Designing a nanobody against a DUF3630 family protein

This site on a DUF3630 family protein mixes aromatic rings and prolines with charged side chains and backbone polar groups, many of them on loops. A binder has to cover the greasy parts without leaving the polar ones buried and unpaired.

Target: MSAEFRLVFINHTWYQQNAYDIANKILSLPTYIAKNNAYCLSGSPYWDNGKSRLFDVRLFLEDTQIFIEISAHPPRIEKDLAQLFTWIRSQTEIKILDDDGQISGW

Starting nanobody: QLQLVESGGGLVQAGGSLRLSCTASGSAARMGWFRQGPGKEREFVAYINVGDGEPYYADSVKGRFTISRDNAKNTLYLQMNSLKSEDTAVYYCAALDRYNDDNEDVWGKGTRVTVSS

Structure prediction before any mutation:
């Protein structure tokens, strides 16, 4: 149903100390639409006014990593994810691993 | 809770212009306008992403309406030009609360726009 990725931090202490800043960055992304169990992003140009919104990405800020579910990545999603990952990479060393534990293309 | 107050509605002749305002009491990730005409369902008009200022429009209003926001005043505007009778509706300001826990949009009470022929 969706592709799953793990964003892992070489420096776990940095992540523990900076998770709040990562959350604030996610909240600033134009595709951000909701926070419940996860931060949810949608690439749709339409504003759905119903309760059951479709989202393209969920980001789960876990204790030592960020778990990422990607159901689709239209251009707006690709732009926002690249912005987020580039910003994190400017702060600390990370790897974004696919479901098999191999380096992804993100 | 985030609250929205619209103003600027009124009676205007076809071909005329009107500017709607919406002031928000708090932080929003998106702000926009919906409208509901007589006997019709509420429909999307336009929105703007607060973070990057990117606007989006329904096809029926492209080229005639312009959405904008004054960040300092936390106020959203809708400039409506070349108005047509089919633009007659109650216009609702809407916001996506930055901390939206249940995917619930926030709505104003609406402001009425009547376009006479």
């Amino acid at each position: 149903m969706s592709a799953e990725f793990r964003l892992v931090f070489i420096n776990h202490t940095w992540y523990q100390q900076n998770a709040y800043d990562i959350a604030n960055k996610i909240l600033s992304l134009p595709t951000y639409i909701a926070k419940n169990n996860a931060y949810c992003l949608s690439g749709s140009p339409y504003w759905d006014n119903g309760k059951s919104r479709l989202f393209d990405v969920r980001l789960f800020l876990e204790d030592t990593q960020i778990f990422i579910e990607i159901s689709a990545h239209p251009p707006r999603i690709e732009k926002d994810l690249a912005q987020l990952f580039t910003w994190i990479r400017s702060q600390t060393e990370i790897k974004i691993l696919d479901d098999d534990g191999q380096i992804s293309g993100w | 809770q985030l609250q929205l107050v619209e103003s600027g509605g009124g009676l205007v002749q076809a071909g005329g212009s009107l500017r709607l305002s919406c002031t928000a009491s708090g932080s929003a990730a998106r702000m926009g306008w919906f409208r509901q005409g007589p006997g019709k369902e509420r429909e999307f008009v336009a929105y703007i992403n607060v973070g990057d200022g990117e606007p989006y429009y329904a096809d029926s209003v492209k080229g005639r309406f312009t959405i904008s926001r004054d960040n300092a005043k936390n106020t959203l505007y809708l400039q409506m030009n070349s108005l047509k009778s089919e633009d007659t509706a109650v216009y609702y300001c809407a916001a996506l609360d930055r901390y939206n826990d249940d995917n619930e949009d926030v709505w104003g009470k609406g402001t009425r726009v009547t376009v006479s022929s």

All structures and outcomes here are computed, with nothing measured in a lab. Numbering runs sequentially along each chain, not by an antibody scheme. Residues belong to the binder unless marked as the target's. Each round alters the current lead, which only an improvement replaces.

Round 1. D52 rests on target P30, and L96 on target I33. Do D52T and L96Y weaken or strengthen binding?

Result: They weaken predicted binding. The variant cannot be placed reliably on the target, and neither swap can be singled out.

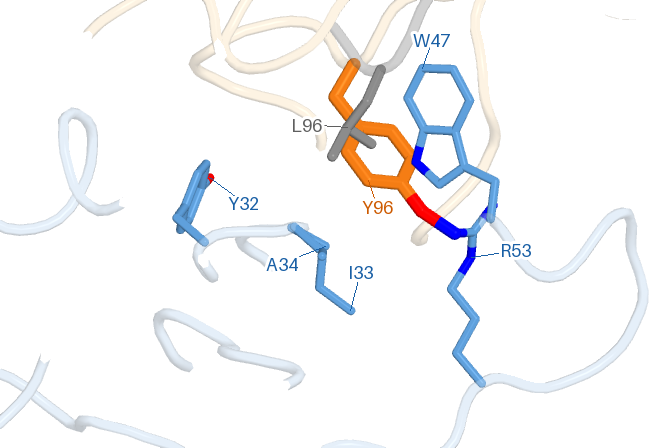
L96Y near target Y32, I33 and W47, with the old side chain gray, the new one orange and target residues blue. Dashes in these pictures mark polar contacts in a single prediction; some don't hold up in repeat predictions, and the text doesn't count them.

Round 2. N100 hydrogen-bonds to the backbone of target I33 and K35, while N103 lies against target R53. Is N100Q with N103A harmful or helpful?

Result: Neither, the prediction suggests. Q100 has no lasting contact and A103 only grazes target R53. The backbone of D102 takes over the bond to target K35, which may compensate.

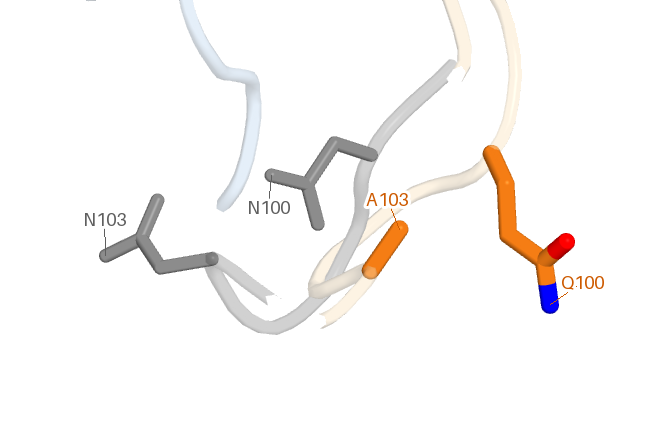
N100Q and N103A, with the old binder laid onto the new pose.

Round 3. N103 touches target R53. D105 forms a salt bridge with that arginine and also contacts and hydrogen-bonds to target W47. Which direction does binding move with N103Y and D105I?

Result: Downward, as modelled, with no dependable pose. Isoleucine can make neither of the aspartate's polar bonds, though the bulky tyrosine could also be responsible.

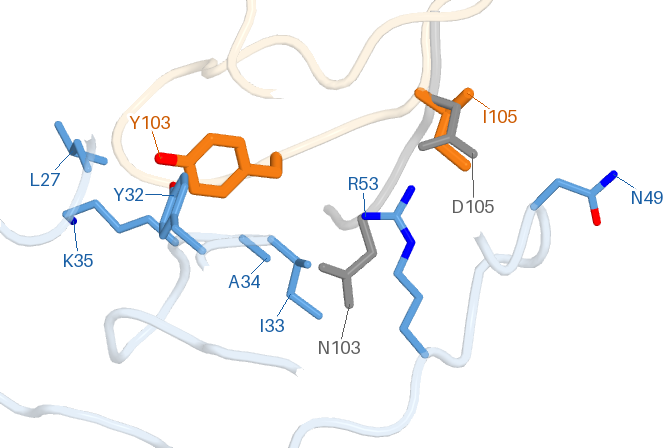
N103Y and D105I laid onto the earlier pose, near target I33, A34 and R53.

Round 4. A29 just brushes target Y32, and L96 meets target I33. Would you expect A29V and L96I to destabilise the complex?

Result: No, it is likely stabilised, and both swaps enter the current lead. V29 sits against target Y32, while I96 reaches target W47 as well as I33. These branched side chains probably fill space better, though their contributions cannot be separated.

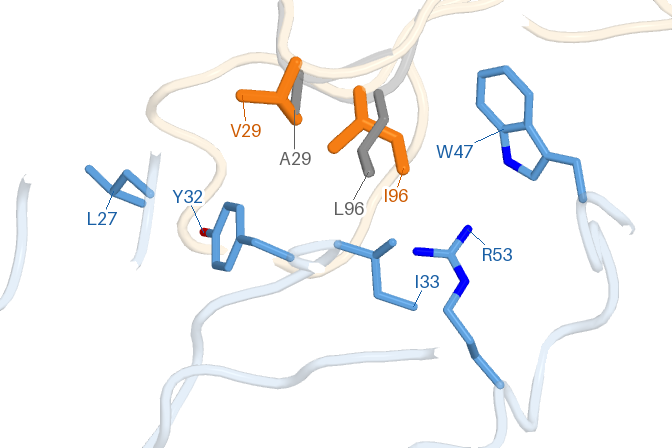
A29V and L96I near target Y32, I33 and W47.

Round 5. R98 now skims target N24, L27 and S28. Does R98K do anything to binding at all?

Result: Not really; it is predicted to be neutral and is not kept. Backbone hydrogen bonds form from K98 to target Y32 and from N100 to target K35, without evident benefit.

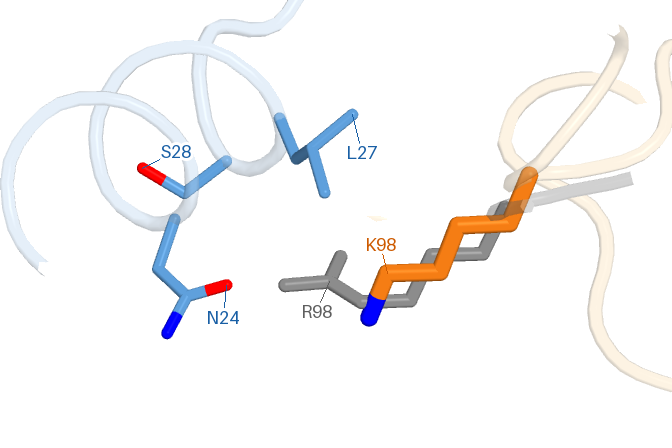
R98K near target N24, L27 and S28.

Round 6. D101 grazes target K35 and N36, and N103 now rests on target A34. What is the net effect of giving the current lead D101T and N103I?

Result: No net effect on computed binding. T101 remains peripheral and I103 meets target F55, while D52 leaves target P30. Gains and losses may cancel.

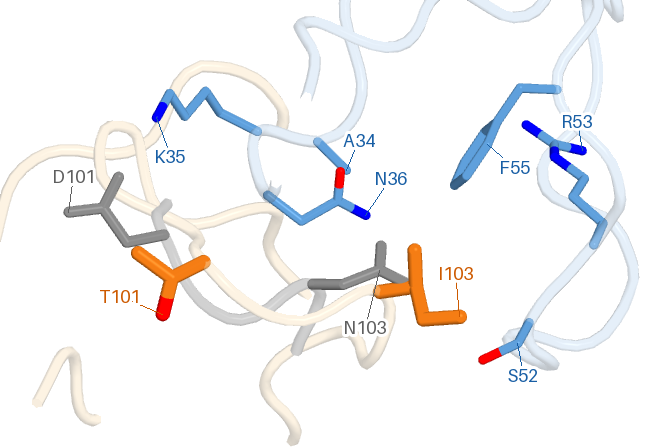
D101T and N103I near target A34, K35, N36 and F55.

Round 7. G32 lies just within reach of target W47, and D52 contacts target P30. Do G32I and D52L weaken or strengthen binding?

Result: They greatly weaken predicted binding, and no convincing pose emerges. Isoleucine may crowd the tryptophan where glycine leaves room, or the aspartate's loss may matter.

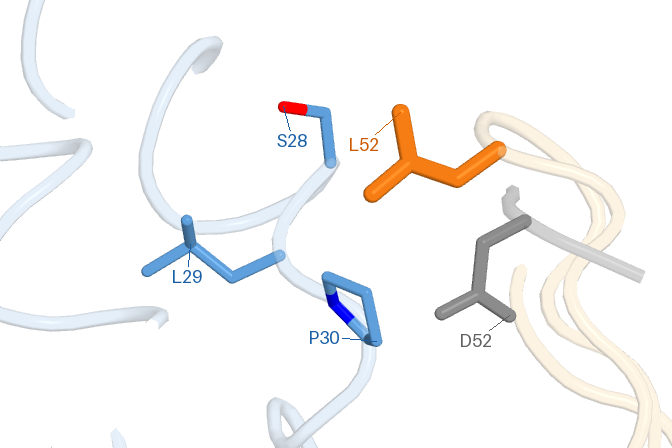
D52L near target S28, L29 and P30.

Round 8. G51 has no consistent contact, and R98 skims target N24, L27 and S28. Is G51A with R98K harmful or helpful?

Result: Helpful, by prediction, and both join the current lead. A51 settles on target P30, whose backbone gains a hydrogen bond from binder N49. K98 again bonds to target Y32. Since R98K alone is neutral, the added methyl against the proline ring probably makes the difference.

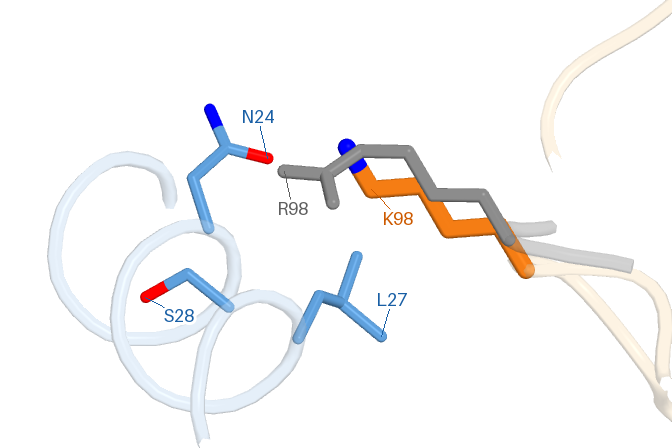
R98K beside target N24, L27 and S28.

Round 9. N103 now lightly touches target A34, R53 and F55. Which direction does binding move with N103W?

Result: Downward, in the prediction. W103 only brushes target G50 and R53, while Y47 loses its hold on target P45. The large ring may shift the binder without finding a snug place itself.

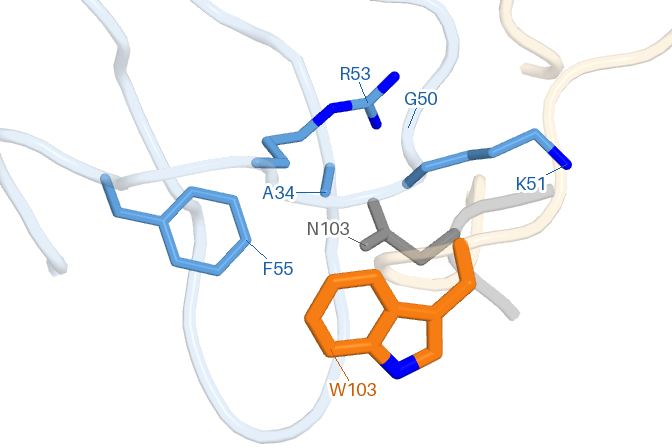
N103W near target A34, G50, R53 and F55.

Round 10. R30 and I96 both press against target W47. Would you expect R30L and I96T to destabilise the complex?

Result: Yes, it is likely much destabilised, with no reliable pose. Shortening one neighbour of the tryptophan and making another more polar may spoil its enclosure, but either swap could dominate.

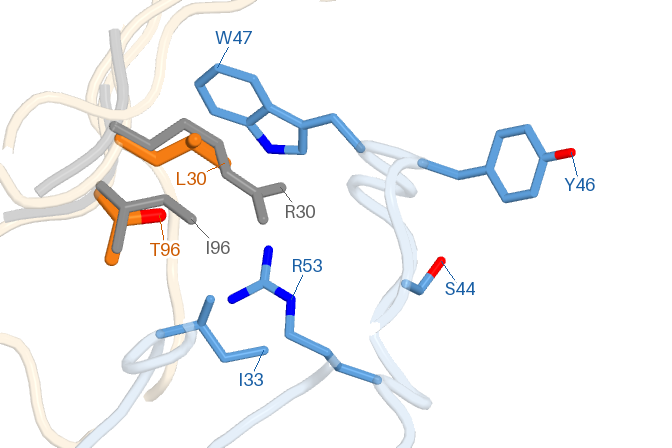
R30L and I96T laid onto the earlier pose, near target I33, Y46 and W47.

Round 11. A51 touches target P30, and the backbone of K98 bonds to target Y32. Do A51G and K98L do anything to binding at all?

Result: Yes, they are predicted to weaken it. L98 meets target L27 but lacks the backbone bond. G51 loses contact, and binder N49 no longer bonds to target P30. This fits a useful role for the methyl, though K98L may contribute.

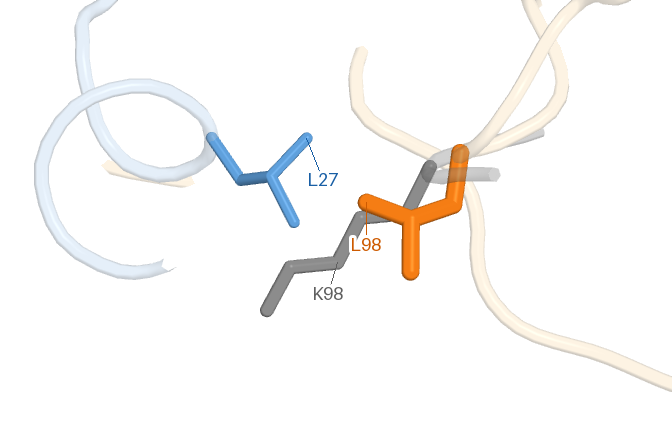
K98L beside target L27.

Round 12. P55 makes no sustained contact with the target. What is the net effect of giving the current lead P55T?

Result: A large net gain in predicted binding, and the swap is kept. T55 has no sustained contact either, and although N100 gains a bond to the backbone of target I33, the contacts do not explain the gain. Replacing a rigid proline may let the nearby backbone adjust.

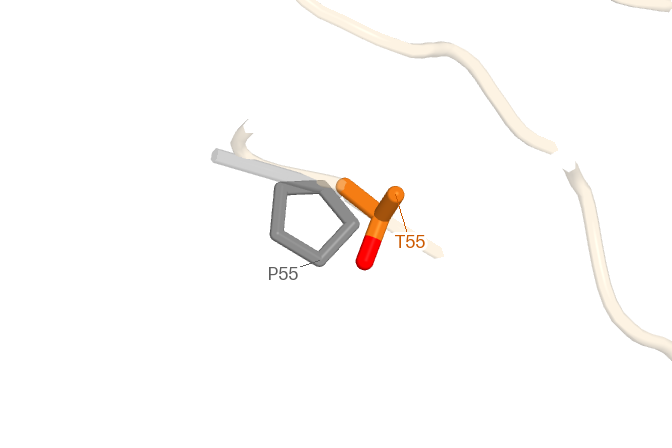
P55T, with no target residue close enough to draw.

Round 13. A51 rests on target P30, and I96 now contacts target I33, W47 and R53. Do A51G and I96L weaken or strengthen binding?

Result: They sharply weaken modelled binding. G51 loses target P30, L96 no longer reaches target R53, and R30 drops its hydrogen bonds to the backbone of target S44 and Y46. The missing methyl, the altered branching or both may loosen the fit.

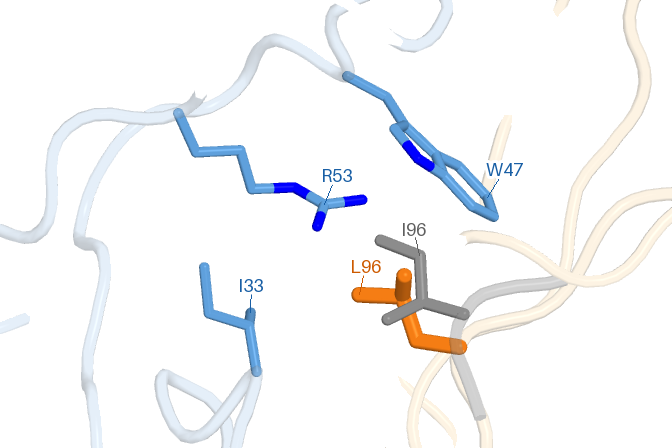
I96L near target I33, W47 and R53.

Round 14. V29 sits against target Y32. Is V29F harmful or helpful?

Result: Very harmful, the prediction suggests, and the binder's placement becomes uncertain. A phenyl ring is probably too large for the space that valine occupies.

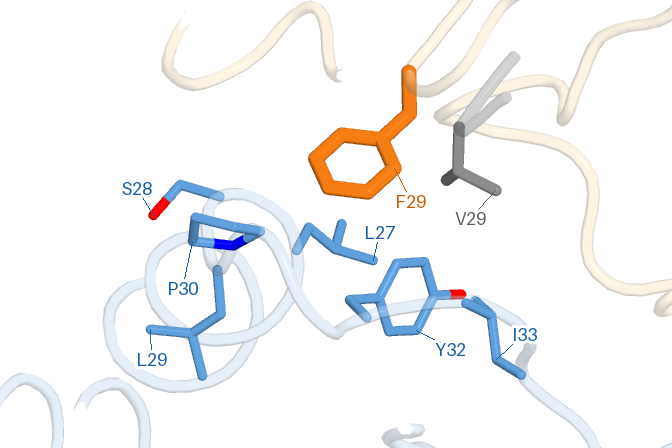
V29F near target L27, P30, Y32 and I33.

Round 15. I96 contacts target I33, W47 and R53, and the backbone of N103 bonds to that arginine. Which direction does binding move with I96Q and N103D?

Result: Steeply downward, as computed. D103 keeps the backbone bond, but Q96 loses target I33 and N100 loses its hydrogen bonds. A polar amide in a greasy spot is a plausible cause, though the new charge could also matter.

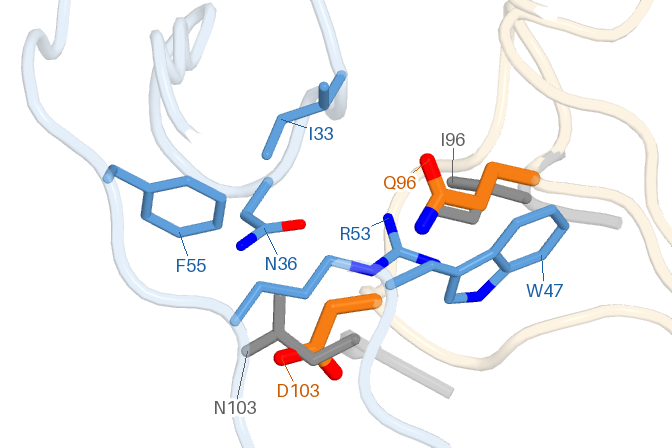
I96Q and N103D near target I33, W47, R53 and F55.

Round 16. N100 touches target A34 and bonds to the backbone of target I33 and K35. Would you expect N100G to destabilise the complex?

Result: No, stability likely stays the same, and the current lead stands. G100 only grazes target K35, while N103 picks up target A34. The asparagine's bonds appear dispensable, as in round 2.

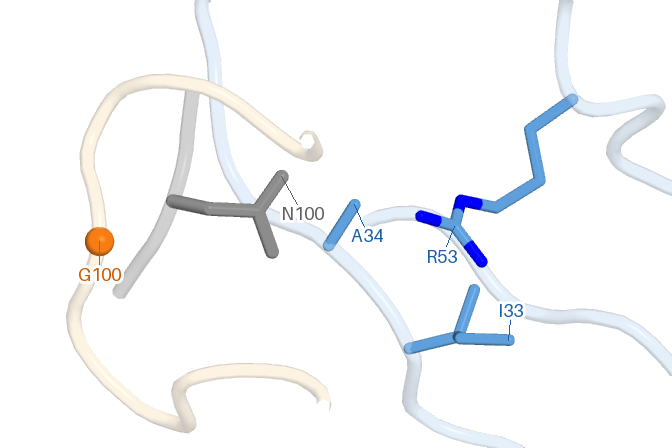
N100G near target I33, A34 and R53.

Round 17. V29 contacts target Y32, and Y99 brushes target L27 and Y32. Do V29L and Y99N do anything to binding at all?

Result: Yes, they weaken predicted binding. L29 reaches target I33 as well as Y32, but N99 holds no contact and K98 loses its backbone bond. The longer leucine may nudge the target's tyrosine, or Y99 may help shape its own loop.

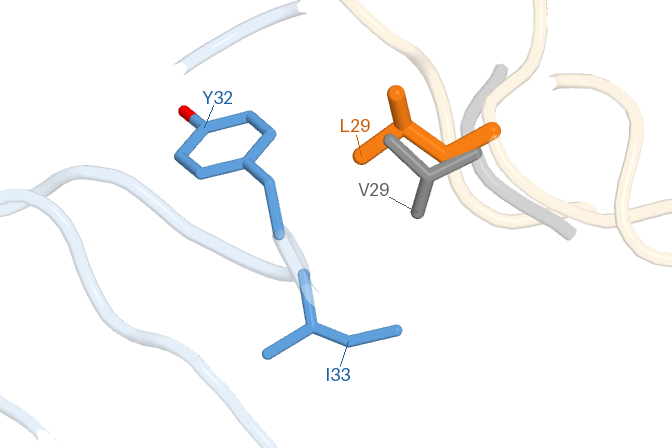
V29L near target Y32 and I33.

Round 18. Y47 lies against target P45 and W47 and hydrogen-bonds to that proline's backbone, while D97 has no regular target partner. What is the net effect of giving the current lead Y47A and D97F?

Result: A large net loss in predicted binding, with no trustworthy pose. Removing the tyrosine's ring and hydroxyl is a likely cause, though F97 could disturb its loop.

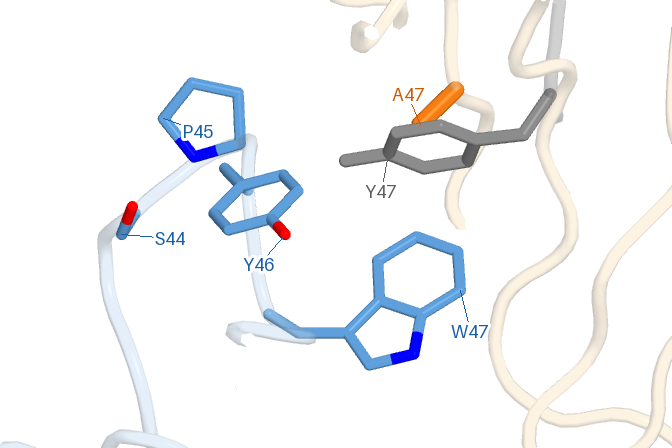
Y47A near target S44, P45, Y46 and W47.

The best design is the lead from round 12, carrying A29V, G51A, P55T, L96I and R98K. Its modelled interface is confident, and it is predicted to bind far better than the starting nanobody.

Final nanobody: QLQLVESGGGLVQAGGSLRLSCTASGSAVRMGWFRQGPGKEREFVAYINVADGETYYADSVKGRFTISRDNAKNTLYLQMNSLKSEDTAVYYCAAIDKYNDDNEDVWGKGTRVTVSS

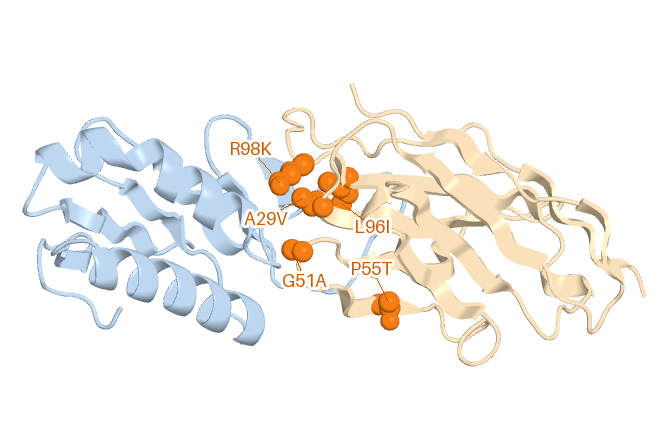
The final complex, with the target pale blue, the binder pale orange and side chains that differ from the start as orange spheres.

The predictions favor a binder that surrounds target W47, here with R30, F34, Y47, A94, I96 and D105. Polar groups complete that enclosure: R30 and Y47 bond to the target loop's backbone, and D105 bonds to the tryptophan and pairs with target R53. Replacing the arginine, tyrosine or aspartate fares poorly, though each is tested only alongside another swap. The same holds for D52, which ends up against target P30 and paired with target R76.

They also favor compact nonpolar side chains: valine at 29 against target Y32, alanine at 51 against target P30, and isoleucine at 96 between target I33 and W47. Threonine is strongly preferred to proline at 55 despite lacking steady contact, while positions 100 and 101 tolerate the changes tried. The predictions argue against large aromatics at 29 and 103 and, on the less certain evidence of paired swaps, against polar side chains at 96, glycine at 51 and added bulk at 32.